Target, a GlxA family transcriptional regulator from Pseudomonas aeruginosa: MARRYPQCRFIGQRSYLQADGLYTTGSLGGCFDALLEIIARERGDRFSQLCATHLLVADAQRLSPILPGRRNHRDESILALQDWIEANHAEPLGLERMAAQAGLALRTLKRRFGAATGLSPIRYLQQVRVDRAKKLLLATPLSIREIAYEVGYENVSFFVRLFRKEAGDTPSHWRGRVRGPER

Starting design, a 69-residue minibinder: QRLIVDLGLNKEDAEELKKVLESLFEFIDEDKHKGDGDKKPFKLRIVIIDQNGSIAHVLDYSDDDHDHN

Predicted structure:
């Protein structure tokens, strides 16, 4: 299953995907990492470092208050749980497994996870799975059924509805729109 | 090159990211005039996806000026 996505692993990037001149990212850090990689390829490493400095100095204030990643918080137990959820997203993860993993009572998990991320733990898992599905849609030729399975759903119809709710479009149409006609 | 940025941003935060990226493009374009003349053309399209899955912004950078030097 994981072997259907080898190019992302070989480019040494964990925060973005690259295939055929197309970069995709679900995080602000990934956005900047991909940009800086592109700039380094086109203008050299030194200039890419100048661009990184520009982003940090000139525009950091625009980005500091509200940019998402669901990790802009300081609850270390919840950060560790988020890492674990991302690593295990394809497994059947219920609230009880998440609570056990975090070492928290269920009520405490729900309260702290909501306070830290703005989402319930189940909604967070769903977003992780949709984000992974977006990466698979762009980087692989897998069918919609195969992608649903890869991200932890046996029910393809449920996956399609969830994807549309979270991404605003069906998986198939989203794939066509984001890859674009520029091919 | 194309970069798809899907961060779950609302419209206001997507606009702020757009401004940051435009500022970077201006910085890159200013350096074009200070570098050697053998730099190859650099083109990049960035697509920012909002929290609803819609395209909030499309940003195009090209280091060709309007005269197509």
């Amino acid at each position: 299953m994981a072997r259907r996505y080898p190019q992302c692993r070989f480019i040494g990037q964990r925060s973005y995907l690259q295939a055929d001149g197309l970069y995709t990212t679900g995080s602000l850090g990934g956005c900047f990492d991909a940009l800086l990689e592109i700039i380094a390829r086109e203008r050299g490493d030194r200039f890419s470092q100048l661009c990184a400095t520009h982003l940090l100095v000139a525009d950091a204030q625009r980005l500091s208050p509200i940019l998402p990643g669901r990790r802009n918080h300081r609850d270390e137990s919840i950060l560790a749980l988020q890492d674990w959820i991302e690593a295990n997203h394809a497994e059947p993860l219920g609230l009880e497994r998440m609570a056990a993993q975090a070492g928290l009572a269920l009520r405490t998990l729900k309260r702290r996870f909501g306070a830290a991320t703005g989402l319930s733990p189940i909604r967070y898992l769903q977003q992780v799975r949709v984000d992974r599905a977006k990466k698979l849609l762009l980087a692989t030729p897998l069918s919609i059924r195969e992608i649903a399975y890869e991200v932890g759903y046996e029910n393809v119809s449920f996956f399609v509805r969830l994807f549309r709710k979270e991404a605003g479009d069906t998986p198939s149409h989203w794939r066509g729109r984001v890859r674009g006609p520029e091919r | 090159q194309r970069l798809i940025v899907d961060l779950g941003l609302n419209k206001e935060d997507a606009e702020e990211l757009k401004k940051v990226l435009e500022s970077l493009f201006e910085f890159i374009d200013e350096d074009k005039h200070k570098g050697d003349g053998d730099k190859k053309p650099f083109k990049l399209r960035i697509v920012i996806i909002d929290q609803n899955g819609s395209i909030a912004h499309v940003l195009d950078y090209s280091d060709d000026d309007h005269d197509h030097n």

The site combined an exposed strand with a largely hydrophobic helical surface. The binder's first strand paired with the target backbone at G21, Y23 and T25, while its first helix lay against target I39, F47, C51, H54, L55, R62, L63 and I66. All structures and outcomes here were predicted by computer, not measured in a laboratory.

The first step replaced L with M at position 3, in the binder's first strand. Predicted binding was unchanged. Methionine kept the contacts with target Y23 and L35 and exchanged A34 for C31, suggesting that either hydrophobic side chain fitted. The starting sequence remained the working design.

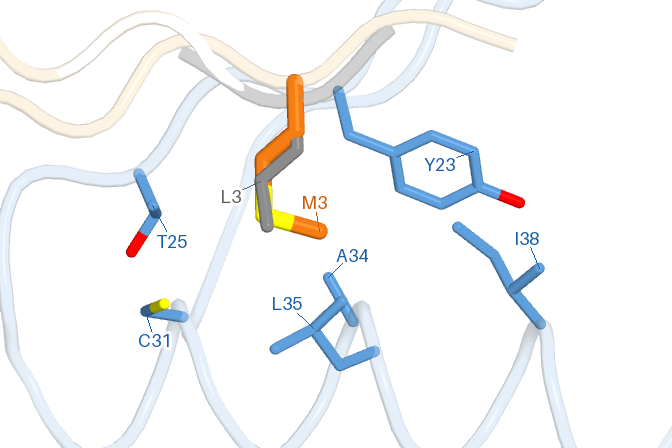
L to M at position 3, the old binder overlaid on the new pose, near target Y23, C31 and L35, with the old side chain gray, the new one orange and target residues blue. Here and below, any dashes link polar atoms that lie close in one sampled model; some don't hold up in repeat predictions, and the text doesn't count them.

Swapped into the working design, L to E at loop position 7 did not alter modelled binding. Leucine had rested against target G26, S27 and L28, whereas glutamate only grazed G26. New contacts elsewhere, including binder L17 with target L28 and F32, may have compensated. Leucine was retained.

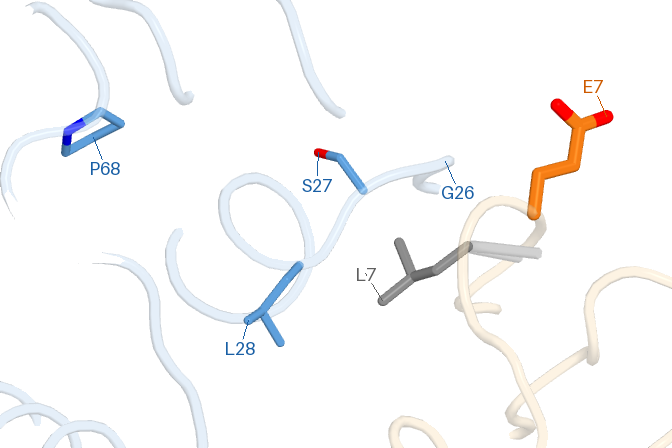
L to E at position 7, with target G26, S27 and L28.

With N to L at loop position 52, predicted recognition of the target was intact. Neither residue made a lasting target contact, so the added hydrophobic surface apparently had no partner. The replacement was not kept.

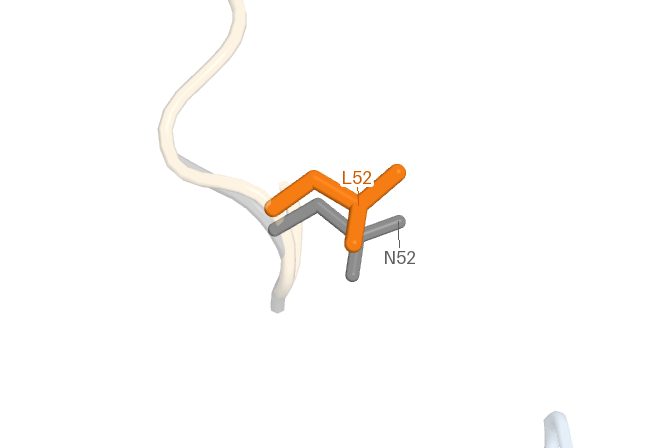
N to L at position 52, the old binder overlaid on the new pose, with no target residue near enough to draw.

For L to F at position 17, in the first helix, computed binding resembled that of the working design. Leucine had touched target L63, and the ring also reached L28, C31, F32 and I66. This hydrophobic patch accommodated the bulk without rewarding it, and leucine stayed.

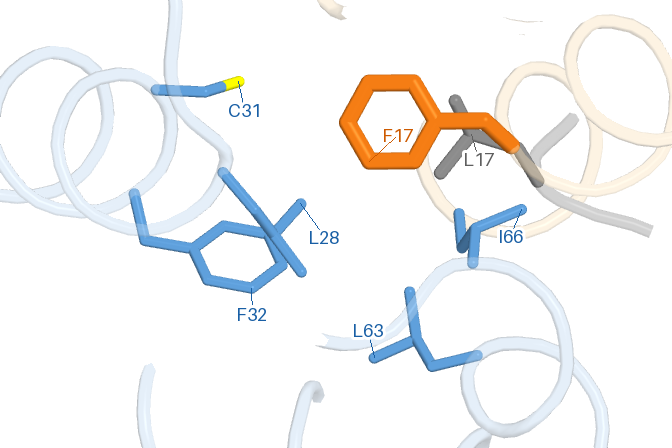
L to F at position 17, with target L28, F32, L63 and I66.

The prediction for S to N at helix position 23 was unchanged binding. Both polar side chains hydrogen-bonded to target H54, which probably made them interchangeable. Serine was kept.

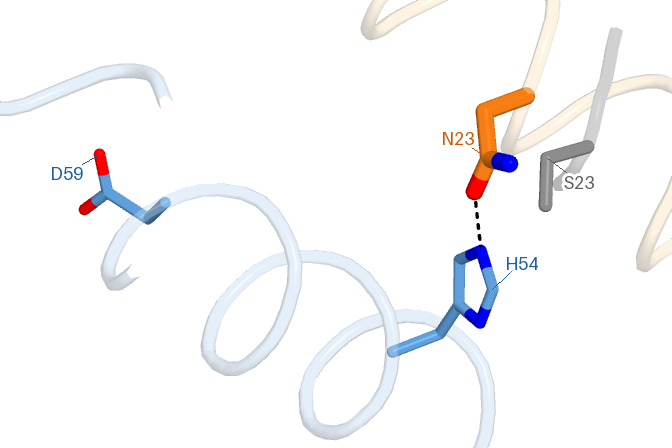
S to N at position 23, with target H54 and D59.

The next step paired G to F at loop position 8 with R to H at position 45, in the second strand. In silico, the pair looked neutral. The pose shifted, and F8 formed a backbone hydrogen bond to target N72 where glycine had had no steady partner. Position 45 stayed off the interface. Binder L17 gained target L28 and F32, but binder V20 lost L63. Neither replacement was adopted.

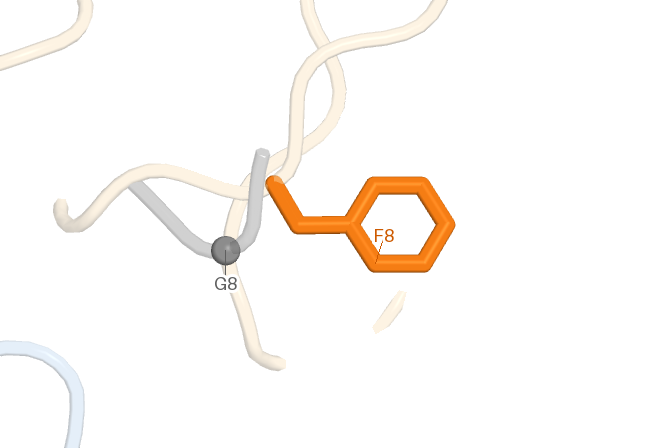
G to F at position 8, the old binder overlaid on the new pose, with no target residue near enough to draw.

With D to E at loop position 63, expected binding stayed the same. Both acids formed a salt bridge with target R43, suggesting that the charge tolerated a longer tether. Aspartate remained.

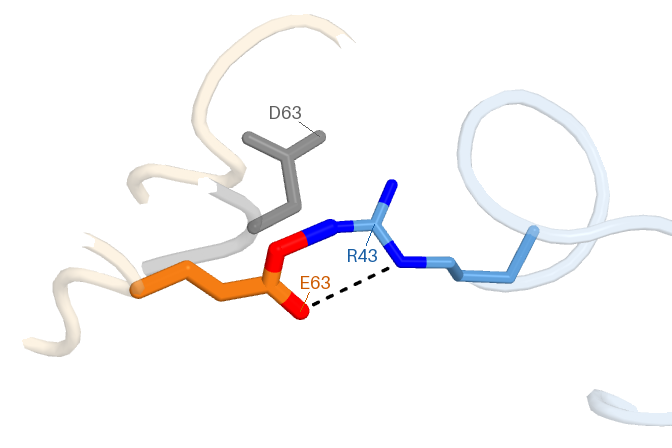
D to E at position 63, with target R43.

Introducing V to E at position 5, in the first strand, impaired predicted binding. Valine had packed against target T25 and C31. Glutamate hydrogen-bonded to T25 and still touched C31, but the pose moved and binder I28 lost target I39. The likely cost was placing a charge in a partly buried spot suited to a nonpolar, strand-favoring residue. The replacement was rejected.

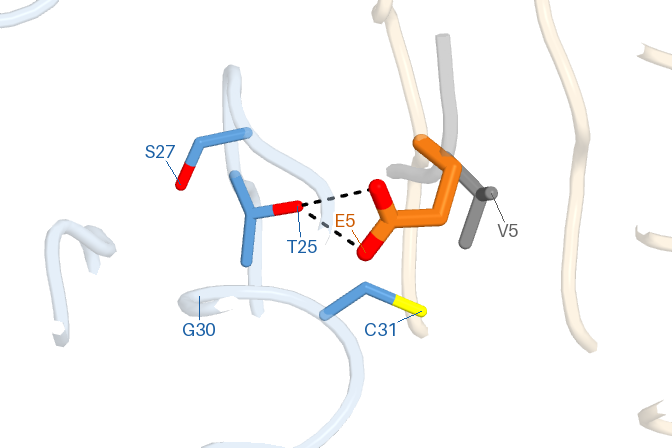
V to E at position 5, with target T25 and C31.

With L to F at helix position 24 and L to K at position 44, in the second strand, modelled recognition was far poorer. L24 had nestled against target C51, H54 and L55, and L44 had brushed target L35 and I38. The variant could not be placed reliably, so its contacts were unknown. Crowding by the ring or a lysine in hydrophobic surroundings could have been responsible, but neither was tested alone. Both leucines stayed.

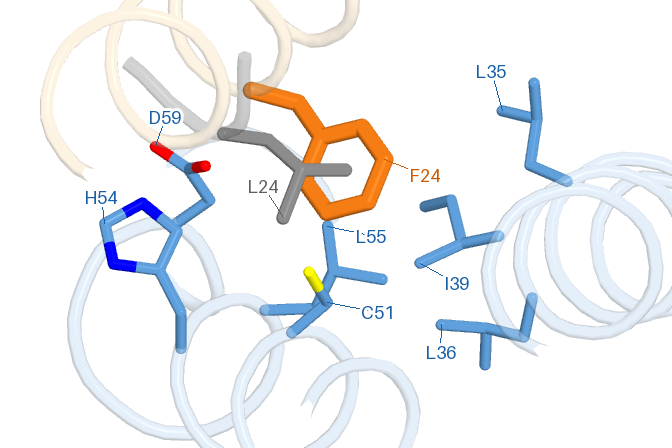
L to F at position 24, with target I39, C51, H54 and L55.

For L to Y at loop position 7, predicted binding matched that of the working design. Tyrosine covered target G26, S27 and L28, as leucine had. Together with the glutamate result, this suggested a permissive position. Tyrosine was not carried forward.

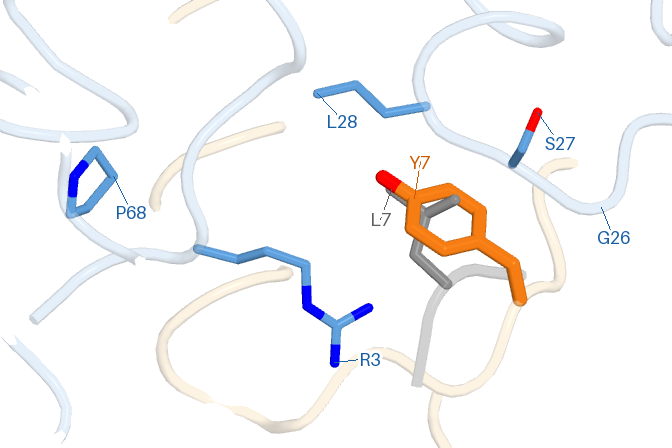
L to Y at position 7, with target G26, S27 and L28.

The computed verdict on F to L at helix position 27 was improved binding. Leucine kept the contacts with target F47, C51 and H54 but gave up L50. Binder L24 now reached target I39, and binder D31 formed a salt bridge with target R43, although binder K40 lost its bridge to target E42. The smaller side chain may have let the helix seat better. This variant became the working design.

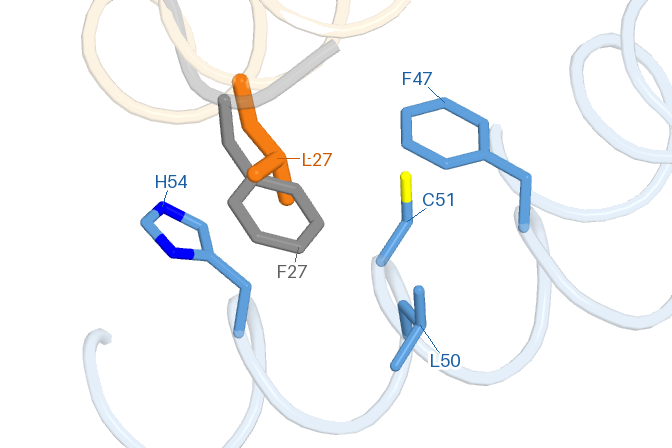
F to L at position 27, with target F47, L50, C51 and H54.

In silico, D to Q at helix position 13 looked like an upgrade. Aspartate had simply touched target I66. Glutamine hydrogen-bonded to the I66 backbone and lay against I66, L67 and P68. A longer, neutral side chain able to donate a hydrogen bond plausibly suited this nonpolar loop better than an acid. It joined L27 in the working design.

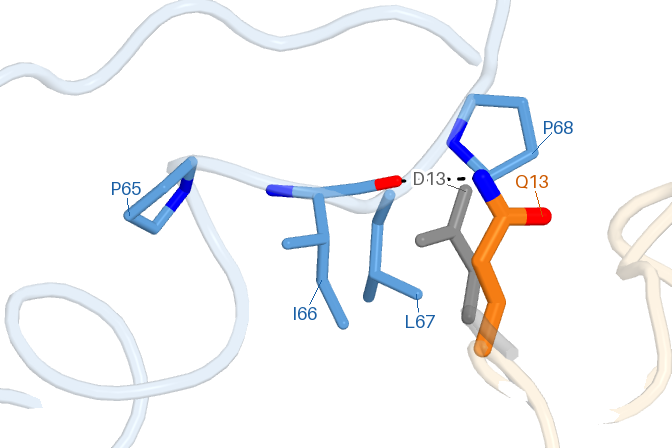
D to Q at position 13, with target I66, L67 and P68.

The following step combined I to V at strand position 4 with L to M at loop position 7. Predicted binding improved. Valine preserved the backbone hydrogen bonds to target Y23 and T25 but lost isoleucine's packing against L22 and T24. Methionine touched target G26, S27 and L28, just as leucine had. These contacts did not explain the gain, and neither replacement could be credited alone. Both were carried forward.

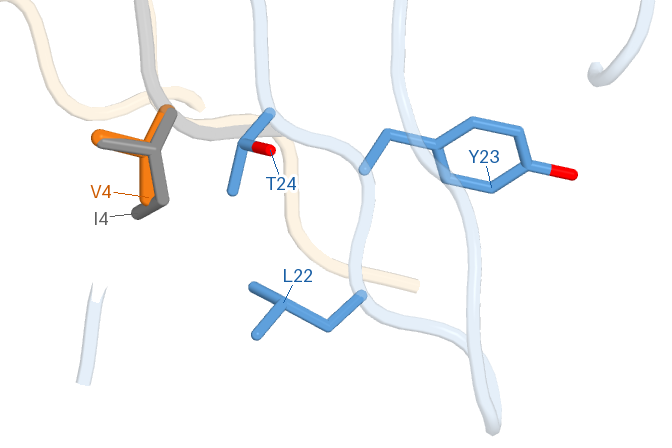
I to V at position 4, the old binder overlaid on the new pose, with target L22, Y23 and T24.

Swapped into the working design together, E to N at helix position 16 and K to M at loop position 40 severely impaired modelled binding. E16 had formed a salt bridge with target R62 and touched I66, whereas asparagine only hydrogen-bonded to the R62 backbone. Binder Q13 also lost its bond to target I66 and its contact with L67. K40 had merely skimmed target E42, and methionine found no stable partner. Disruption around position 16 seemed the likelier cause, though it was not isolated. The pair was discarded.

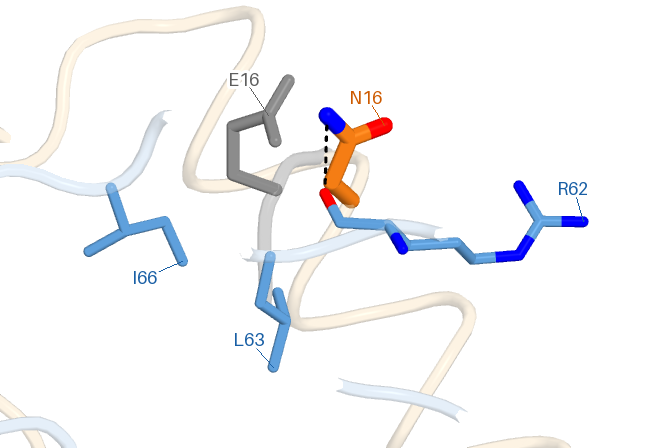
E to N at position 16, with target R62, L63 and I66.

With L to M at strand position 3 and S to A at helix position 23, predicted recognition was poorer. Methionine added target C31 and A34 to leucine's contacts with Y23 and L35. Alanine could not keep serine's hydrogen bond to target H54. Because M3 alone had been neutral in the starting design, the missing bond was the more plausible cause, although the background had since changed. Neither replacement was kept.

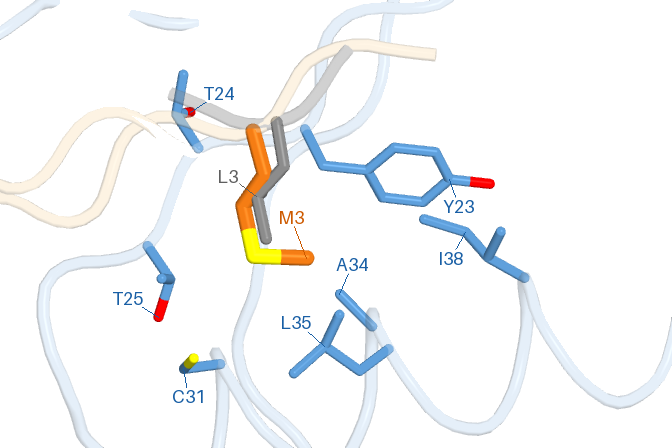
L to M at position 3, with target Y23, C31, A34 and L35.

The best design overall carried I to V at position 4, L to M at 7, D to Q at 13 and F to L at 27. Its interface was modelled confidently, and its predicted binding was far better than at the start.

Final design: QRLVVDMGLNKEQAEELKKVLESLFELIDEDKHKGDGDKKPFKLRIVIIDQNGSIAHVLDYSDDDHDHN

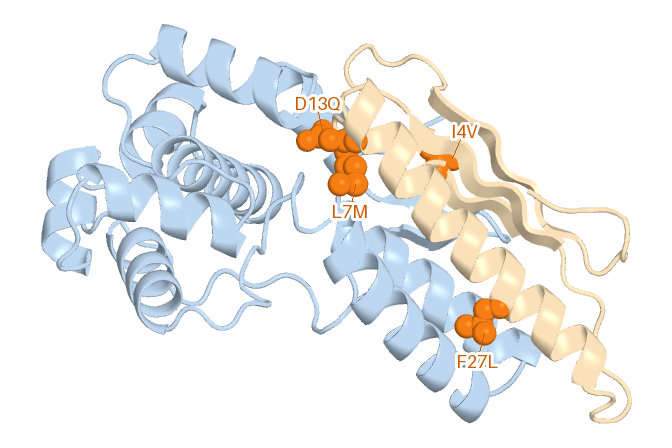
The final complex, with the target pale blue, the binder pale orange and the side chains that differ from the start as orange spheres.

The predictions favored a binder whose strand paired with the target backbone through positions 2, 4 and 6, with hydrophobic residues at 3 and 5 facing target Y23, T25, C31 and L35. Along the helix, L17, V20, L24, L27 and I28 covered the nonpolar surface, and leucine did better than phenylalanine at 27. Around these, the favored design had glutamine at 13 for the target I66 backbone, glutamate at 16 for target R62, a hydrogen-bonding serine or asparagine at 23 for target H54, and acids at 31 and 63 for target R43. Position 7 was tolerant, and extra bulk at 17 brought no predicted benefit. The models argued against an acid at 5 and, on evidence from paired replacements only, against phenylalanine at 24 with lysine at 44, or removing the polar partners of target R62 and H54.